Our target is a bacterial esterase, or possibly one domain of it. The site is a largely helical surface, with aromatic side chains, small residues and flanking loops. Facing it is an 88-residue minibinder that makes contact through two helices.

The target sequence is: MGGNKWFGSVAHVYHHLQPEDEKRAAIFCQNYGEAGAIDFFGPKLGLPPAISGHQNYFLWGPGDWTGEVVLILDSSDDHERELFASVEDLGQVVSSPLAMPFERRNHIYLCRDLKISVQELWPRLKKWL

The starting binder is: HDLDDEDELELLERAVEIFMSGFERMERIKAKYLDEDDEDEEREFSDKSMSALMYLASQALDGKITVEEAEEKMEKYLDNLEKNLARR

Computed backbone of the complex, before any changes:
């Protein structure tokens, strides 16, 4: 039983989004390892570039993301509900009980309509773990 | 590319898995030995280490070494990094 299903699950969820959502969706990763994995390995599965507030990804910025649609891996939706008008749990990333610690962000949330501007949000993410 | 090729997808997921495992350990080494206030040193360490881990994972993905060989090489790389930092 493989312990790292999060990557394939993100790809599955992304490609099953409604076409309108897929066009606008970013993939937000909370750490630069996850973002690096999406950027380095994701093109083989047709994934868009990752965004993140962590490390160099903060300096590179949000790219073309408008705040309208984003997929986020997290352990709960508390922060997402504060920031977005709508948060939908698209499912758990299920792995073996021996899954790596960072894989314990085990939900994929589809978040819509950021309540503040991306420009207002971005500086605050530098301290977001 | 053919997303229905289960063997190719499994290899990709295994490559991501060993990369993320190495990344987690690299982060623990960084947290233990590097000064969190020296952002340039941390960024340089992360850039170099991430490149090394990605290179090894890509070697497994390309079939040049096995996943197990790539994982072993990652462990040796990180062992060496930690030993060098511990001696400073």
């Amino acid at each position: 039983m493989g312990g790292n299903k999060w990557f394939g699950s993100v790809a599955h969820v992304y490609h099953h989004l409604q076409p309108e959502d897929e066009k606008r969706a970013a993939i937000f990763c909370q750490n630069y390892g996850e973002a690096g994995a999406i950027d380095f390995f994701g093109p083989k599965l047709g994934l868009p570039p990752a965004i993140s507030g962590h490390q160099n990804y903060f300096l590179w910025g949000p790219g073309d993301w408008t705040g309208e649609v984003v997929l986020i891996l997290d352990s709960s939706d508390d922060h997402e509900r504060e920031l977005f008008a709508s948060v939908e749990d698209l499912g758990q990333v299920v792995s073996s009980p021996l899954a790596m610690p960072f894989e314990r962000r085990n939900h994929i949330y589809l978040c819509r309509d950021l309540k503040i501007s991306v420009q207002e949000l971005w500086p605050r993410l530098k301290k977001w773990l | 590319h053919d997303l229905d090729d289960e063997d190719e997808l499994e290899l990709l997921e295994r490559a991501v898995e060993i990369f993320m495992s190495g990344f987690e350990r690299m982060e623990r080494i960084k947290a233990k030995y590097l000064d969190e206030d020296d952002e340039d040193e941390e960024r340089e360490f992360s850039d170099k280490s991430m490149s090394a881990l990605m290179y090894l994972a890509s070697q497994a993905l390309d079939g040049k070494i096995t996943v197990e060989e790539a994982e072993e090489k990652m462990e040796k790389y990180l062992d060496n990094l930690e030993k060098n930092l511990a001696r400073r």

Every structure and outcome here comes from computer prediction, with nothing measured at the bench. Each candidate carries mutations in the binder and is compared with the parent sequence, the best design up to that point.

## Candidate 1: V16A/S21D

We evaluate V16A/S21D for its effect on binding, and the prediction is unfavorable. V16, on the binder's first helix, rests against target W6, F7 and F41, and the shorter alanine no longer reaches W6. Position 21 has no steady contact either way. Binder E24 also ends up near the like-charged target E103, so the cause could be lost packing, repulsion or both.

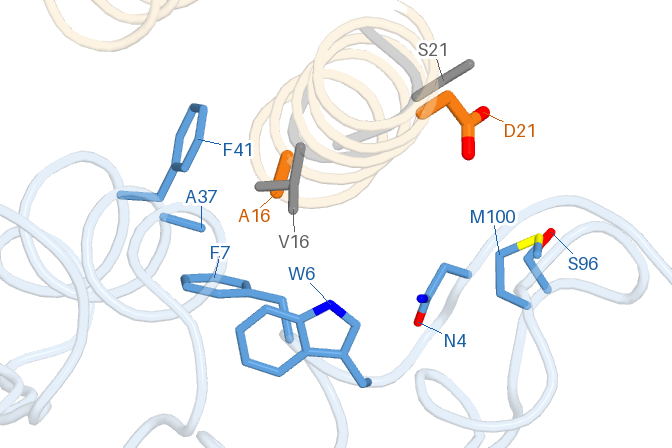
V16A/S21D near target W6, F7 and F41, with old side chains in gray, new ones in orange and target residues in blue. Each close-up shows one of several predicted models, with close polar atoms joined by dashes; the discussion ignores those that don't recur across predictions.

## Candidate 2: R43M

Consider R43M. Relative to the parent sequence, predicted affinity is raised. On the second helix, arginine lies against target N56, whereas methionine meets target L59. A flexible, uncharged side chain plausibly suits that leucine better. We carry R43M forward.

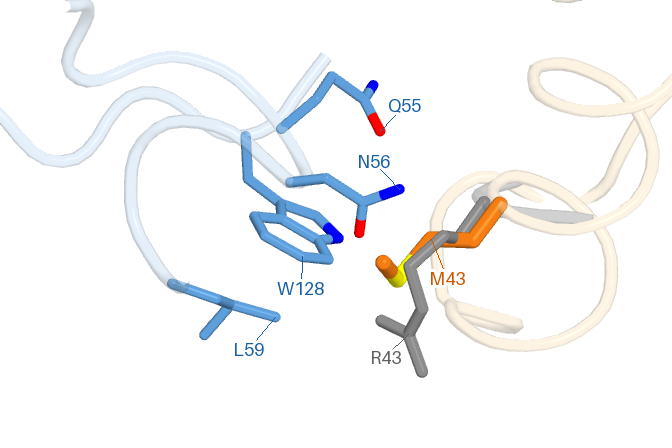
R43M with target Q55, N56, L59 and W128.

## Candidate 3: E13S

Introduced into the binder, E13S gives a severely compromised predicted affinity. The first-helix glutamate only grazes target K5 and G8, while serine makes a backbone hydrogen bond with target N4. Binder M20 also leaves target G33 and E34 for P97 and L98. Perhaps the helix settles differently, but the local contacts hardly explain so large a drop.

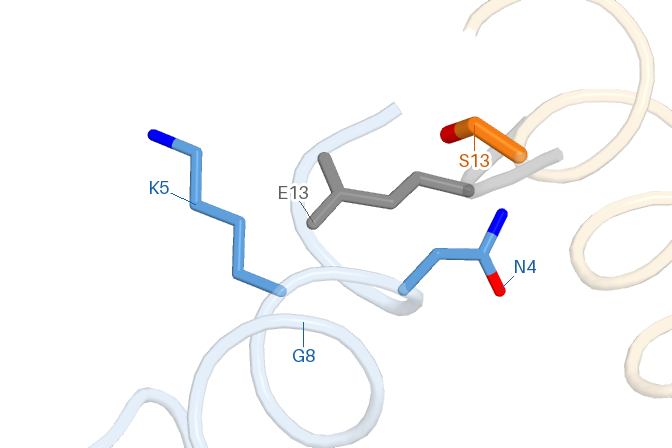
E13S with target N4, K5 and G8.

## Candidate 4: E27D/M50L

For E27D/M50L, the computed call on binding is strongly unfavorable. Binder E27 and M50 approach target Y32 from different helices. Aspartate keeps the hydrogen bond but loses the packing, and leucine makes no steady contact. This suggests that the tyrosine needs covering, though we cannot divide the blame.

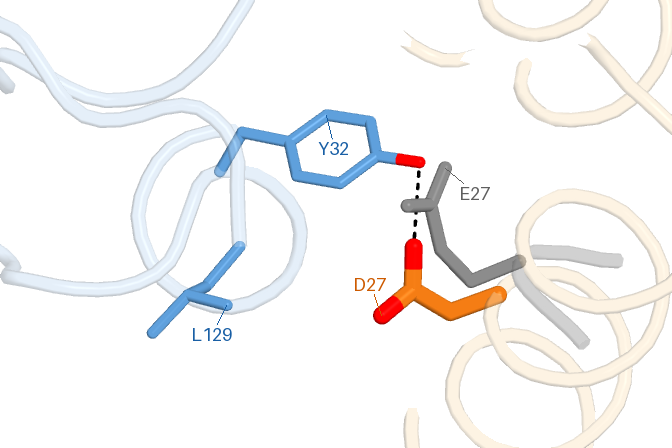
E27D with target Y32 and L129.

## Candidate 5: E24A

Take E24A, which lowers predicted affinity. In the parent sequence, this first-helix glutamate has no lasting partner. Alanine brushes target L98, and binder M20 and F23 move against that same leucine. The added contacts offer no clear reason for the loss.

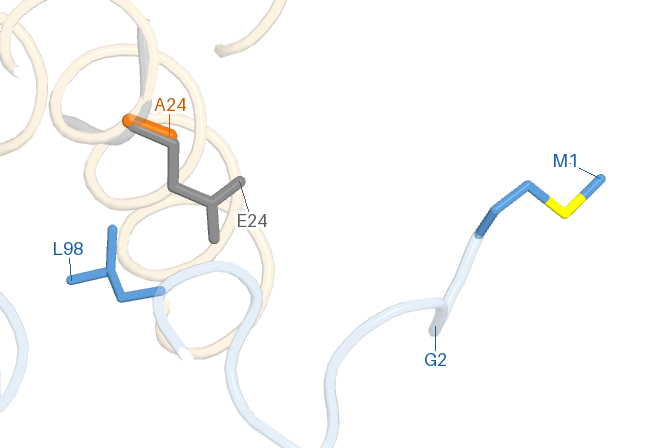
E24A with target M1, G2 and L98.

## Candidate 6: D47S

With D47S in the binder, modelled affinity is compromised. The second-helix aspartate hydrogen-bonds to target N56, while the shorter, neutral serine finds no steady partner. Losing that bond may contribute.

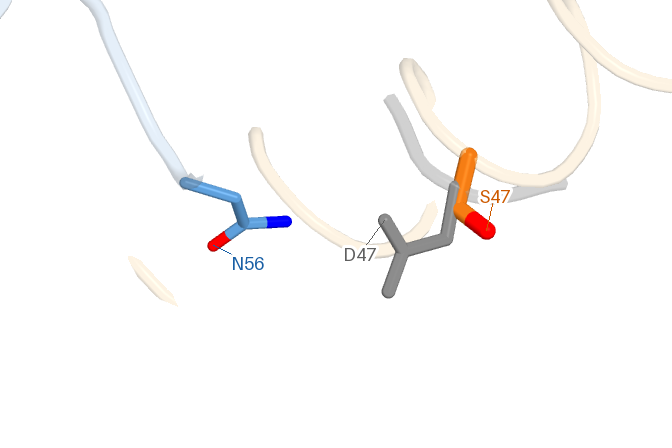
D47S with target N56.

## Candidate 7: E10M/E36D

We evaluate E10M/E36D, and the predicted effect on binding is neutral. Position 10 stays clear of the target, and shortening E36 in the binder's loop gives up target L129. Binder M54 picks up target F41. The bond from binder D47 to target N56 disappears here too, so it is probably not indispensable. The parent sequence stays.

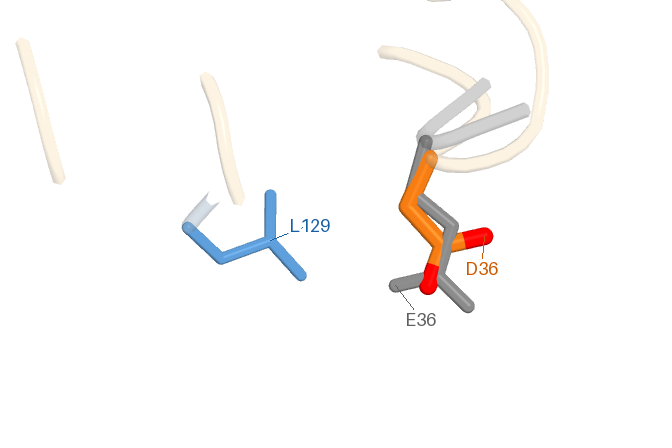
E36D with target L129.

## Candidate 8: V16W/F23S/E27R/S46I

Consider V16W/F23S/E27R/S46I. Predicted affinity falls steeply. In the parent sequence, V16 sits among the target's aromatic rings, while F23, E27 and S46 surround target Y32. This candidate cannot be placed reliably on the target, so we have no new contacts to interpret.

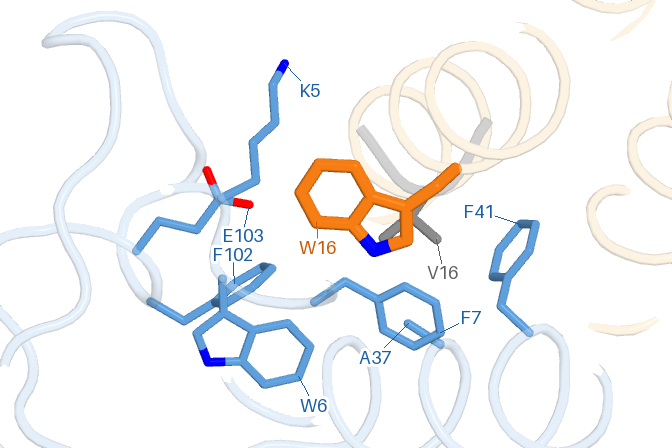
V16W with target W6, F7, A37 and F41.

## Candidate 9: M54L/L61V

Introduced together, M54L/L61V improves predicted affinity. Both lie on the second helix. Methionine 54 contacts target G36 and F40, whereas leucine spans F40 and F41. Valine 61 keeps target F41 and K44, although binder F19 loses F41. Branched hydrocarbon side chains may fit these rings better, but neither mutation is tested alone. Both are carried forward.

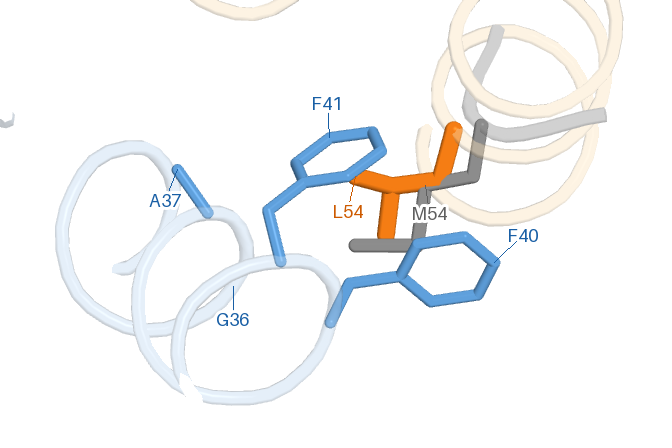
M54L with target G36, A37, F40 and F41.

## Candidate 10: V16A

Evaluated by itself, V16A is predicted to be strongly unfavorable for binding. Alanine retains target F7 but loses W6 and F41. With no second mutation involved, we can infer that valine's extra methyl groups fill an important space between these rings.

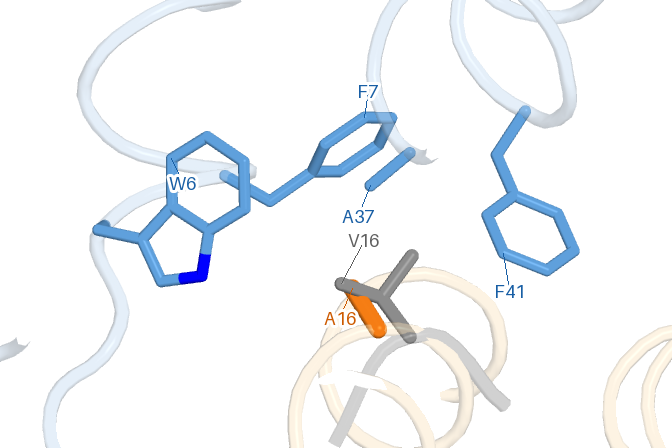
V16A with target W6, F7, A37 and F41.

## Candidate 11: F23Y

Now take F23Y, where predicted affinity is neither raised nor lowered. The first-helix ring keeps target Y32 and G33 and adds N31. Binder K30 and S46 gain hydrogen bonds to target Q55, while binder E27 and K30 lose theirs to Y32. The exchanges seem to cancel, and the parent sequence is unchanged.

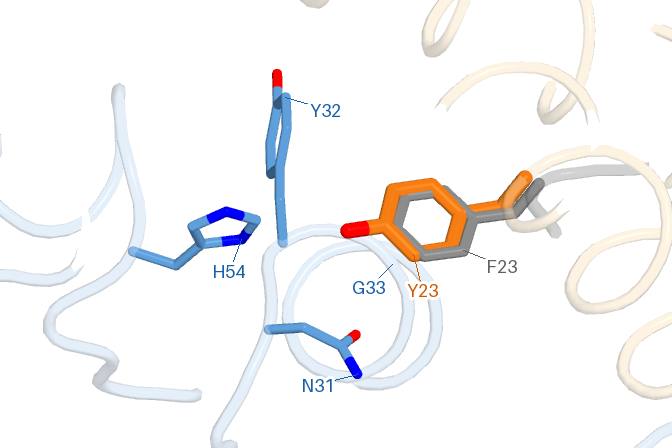
F23Y with target N31, Y32, G33 and H54.

## Candidate 12: F23L/K30D/E39L/L54I

With F23L/K30D/E39L/L54I, computed affinity is badly compromised. Leucine 23 trades target Y32 for L98, and aspartate 30 loses lysine's hydrogen bond to Y32. On the second helix, leucine 39 gives up target W128, while isoleucine 54 keeps target F40 and F41. Binder S46 also loses its bond to Y32, making the retreat from that tyrosine a plausible cause.

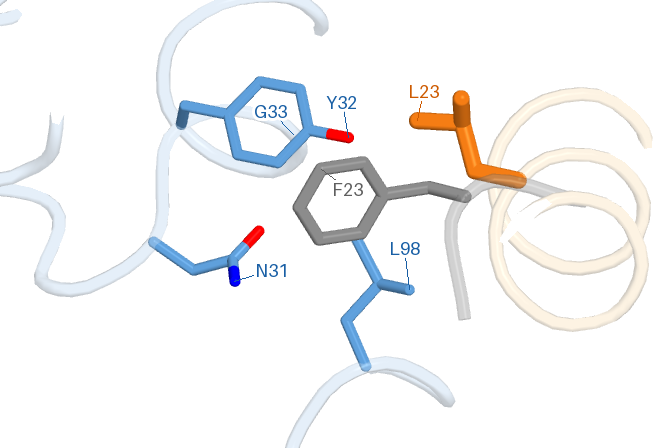
F23L with target N31, Y32, G33 and L98.

## Candidate 13: V16L/S46Y

For V16L/S46Y, the predicted call on binding is unfavorable. Leucine 16, though larger than valine, loses target W6. Tyrosine 46 lies against target Y32, H54 and Q55 but lacks serine's hydrogen bond to Y32. Binder L9 and L12 both leave target L45, so the extra bulk may be displacing the binder.

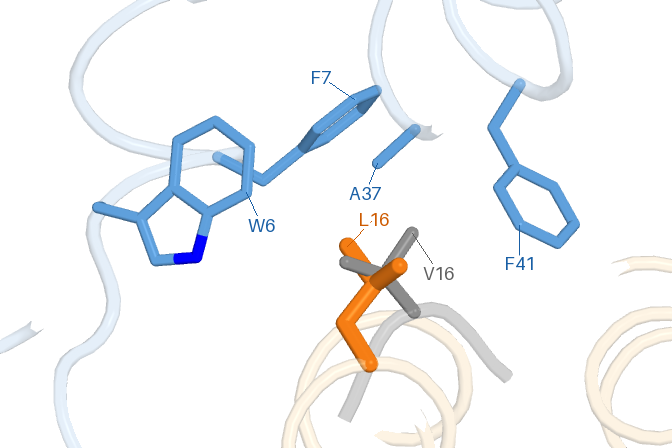
V16L with target W6, F7, A37 and F41.

## Candidate 14: M43Y/S46T/S51D/L54F

Consider M43Y/S46T/S51D/L54F, all on the second helix. Predicted affinity is lowered. Tyrosine 43 adds target W128, phenylalanine 54 adds target G36, and position 51 still has no steady partner. Threonine 46 drops the hydrogen bond to target Y32, and binder F19 and M50 leave target G33. The larger side chains may spoil the close fit, though no single cause is isolated.

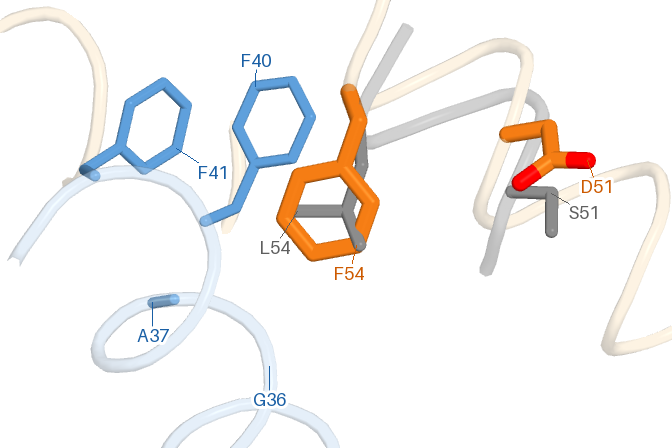
L54F and S51D with target G36, A37, F40 and F41.

## Candidate 15: R14I/F23Y/E42Q/S58N

Introduced into the binder, R14I/F23Y/E42Q/S58N improves modelled affinity. Position 14 remains off the interface, tyrosine 23 again adds target N31, and glutamine 42 just reaches target Q55. Asparagine 58 extends serine's contact with target F40 to F41. F23Y alone was neutral, so the gain presumably involves the others or their combination. The whole set is carried forward.

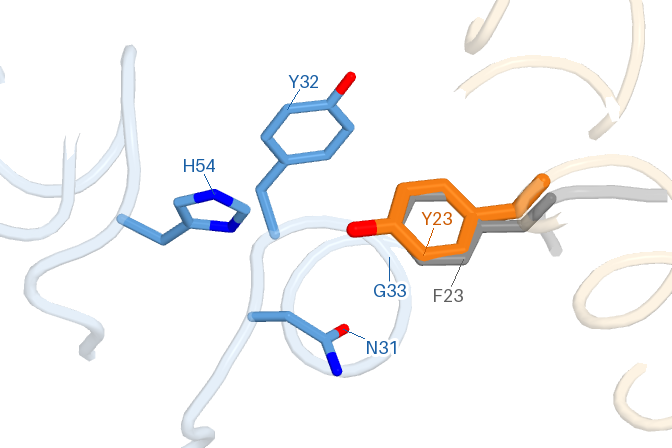
F23Y with target N31, Y32, G33 and H54.

## Candidate 16: Y23F/M43E

We evaluate Y23F/M43E, and the prediction for binding is unfavorable. Phenylalanine 23 loses target N31. Methionine 43 lies against target N56, L59 and W128, whereas glutamate only skims N56. Since the two rings at 23 performed alike earlier, suspicion falls on putting a charge beside leucine and tryptophan.

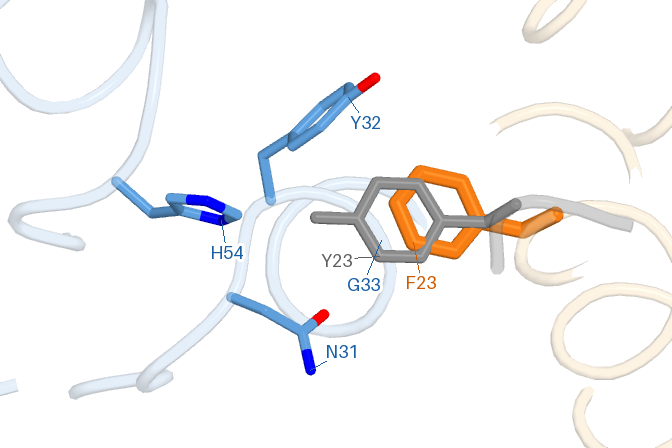
Y23F with target N31, Y32, G33 and H54.

## Candidate 17: E8T/L9F/Y23W/E27P

Consider E8T/L9F/Y23W/E27P, all on the first helix. Predicted affinity drops sharply. Position 8 shifts a glancing contact from target K44 to L45, and phenylalanine 9 keeps L45. Tryptophan 23 swaps target N31 for L98, while proline 27 loses both the hydrogen bond and the packing with target Y32. Proline also tends to distort helices, making it a likely but unproven culprit.

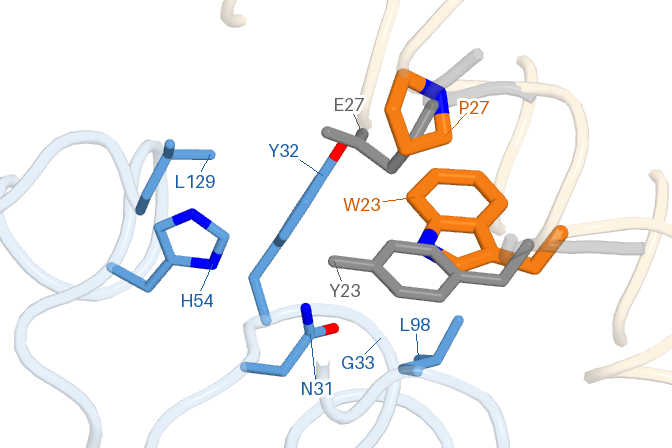
Y23W and E27P with target N31, Y32, G33, H54, L98 and L129.

## What this target asks of a binder

The best design overall is candidate 15, which combines R14I/F23Y/E42Q/R43M/M54L/S58N/L61V. Its predicted binding is far better than that of the starting binder, and its interface is modelled with confidence.

Its sequence is: HDLDDEDELELLEIAVEIFMSGYERMERIKAKYLDEDDEDEQMEFSDKSMSALLYLANQAVDGKITVEEAEEKMEKYLDNLEKNLARR

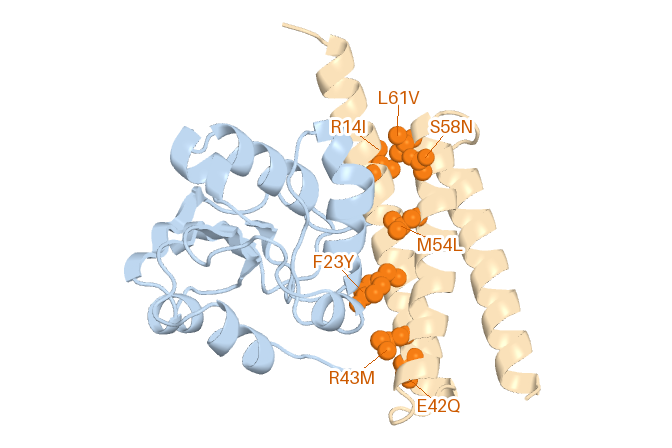
The final complex, with the target in pale blue, the binder in pale orange and side chains that differ from the start as orange spheres.

Over target W6, F7, F40, F41 and L45, the predictions favor well-fitted, mostly hydrocarbon side chains: binder L9, L12, V16, L54 and A57, joined by N58. Valine at 16 is the clearest preference. Binder F19 and M20 cover the small target residues G33 and A37 between them.

Around target Y32, they favor a phenylalanine or tyrosine at binder position 23, packing from M50, and hydrogen bonds from E27, K30 and S46. Beside target L59 and W128, they favor an uncharged, flexible methionine at binder position 43.

They argue against shrinking V16 and against trimming binder E13, E24 or D47, even where contacts look slight. Charge at 43, extra bulk at 16 or 46, and proline at 27 also look best avoided, although much of that evidence comes from combined mutations.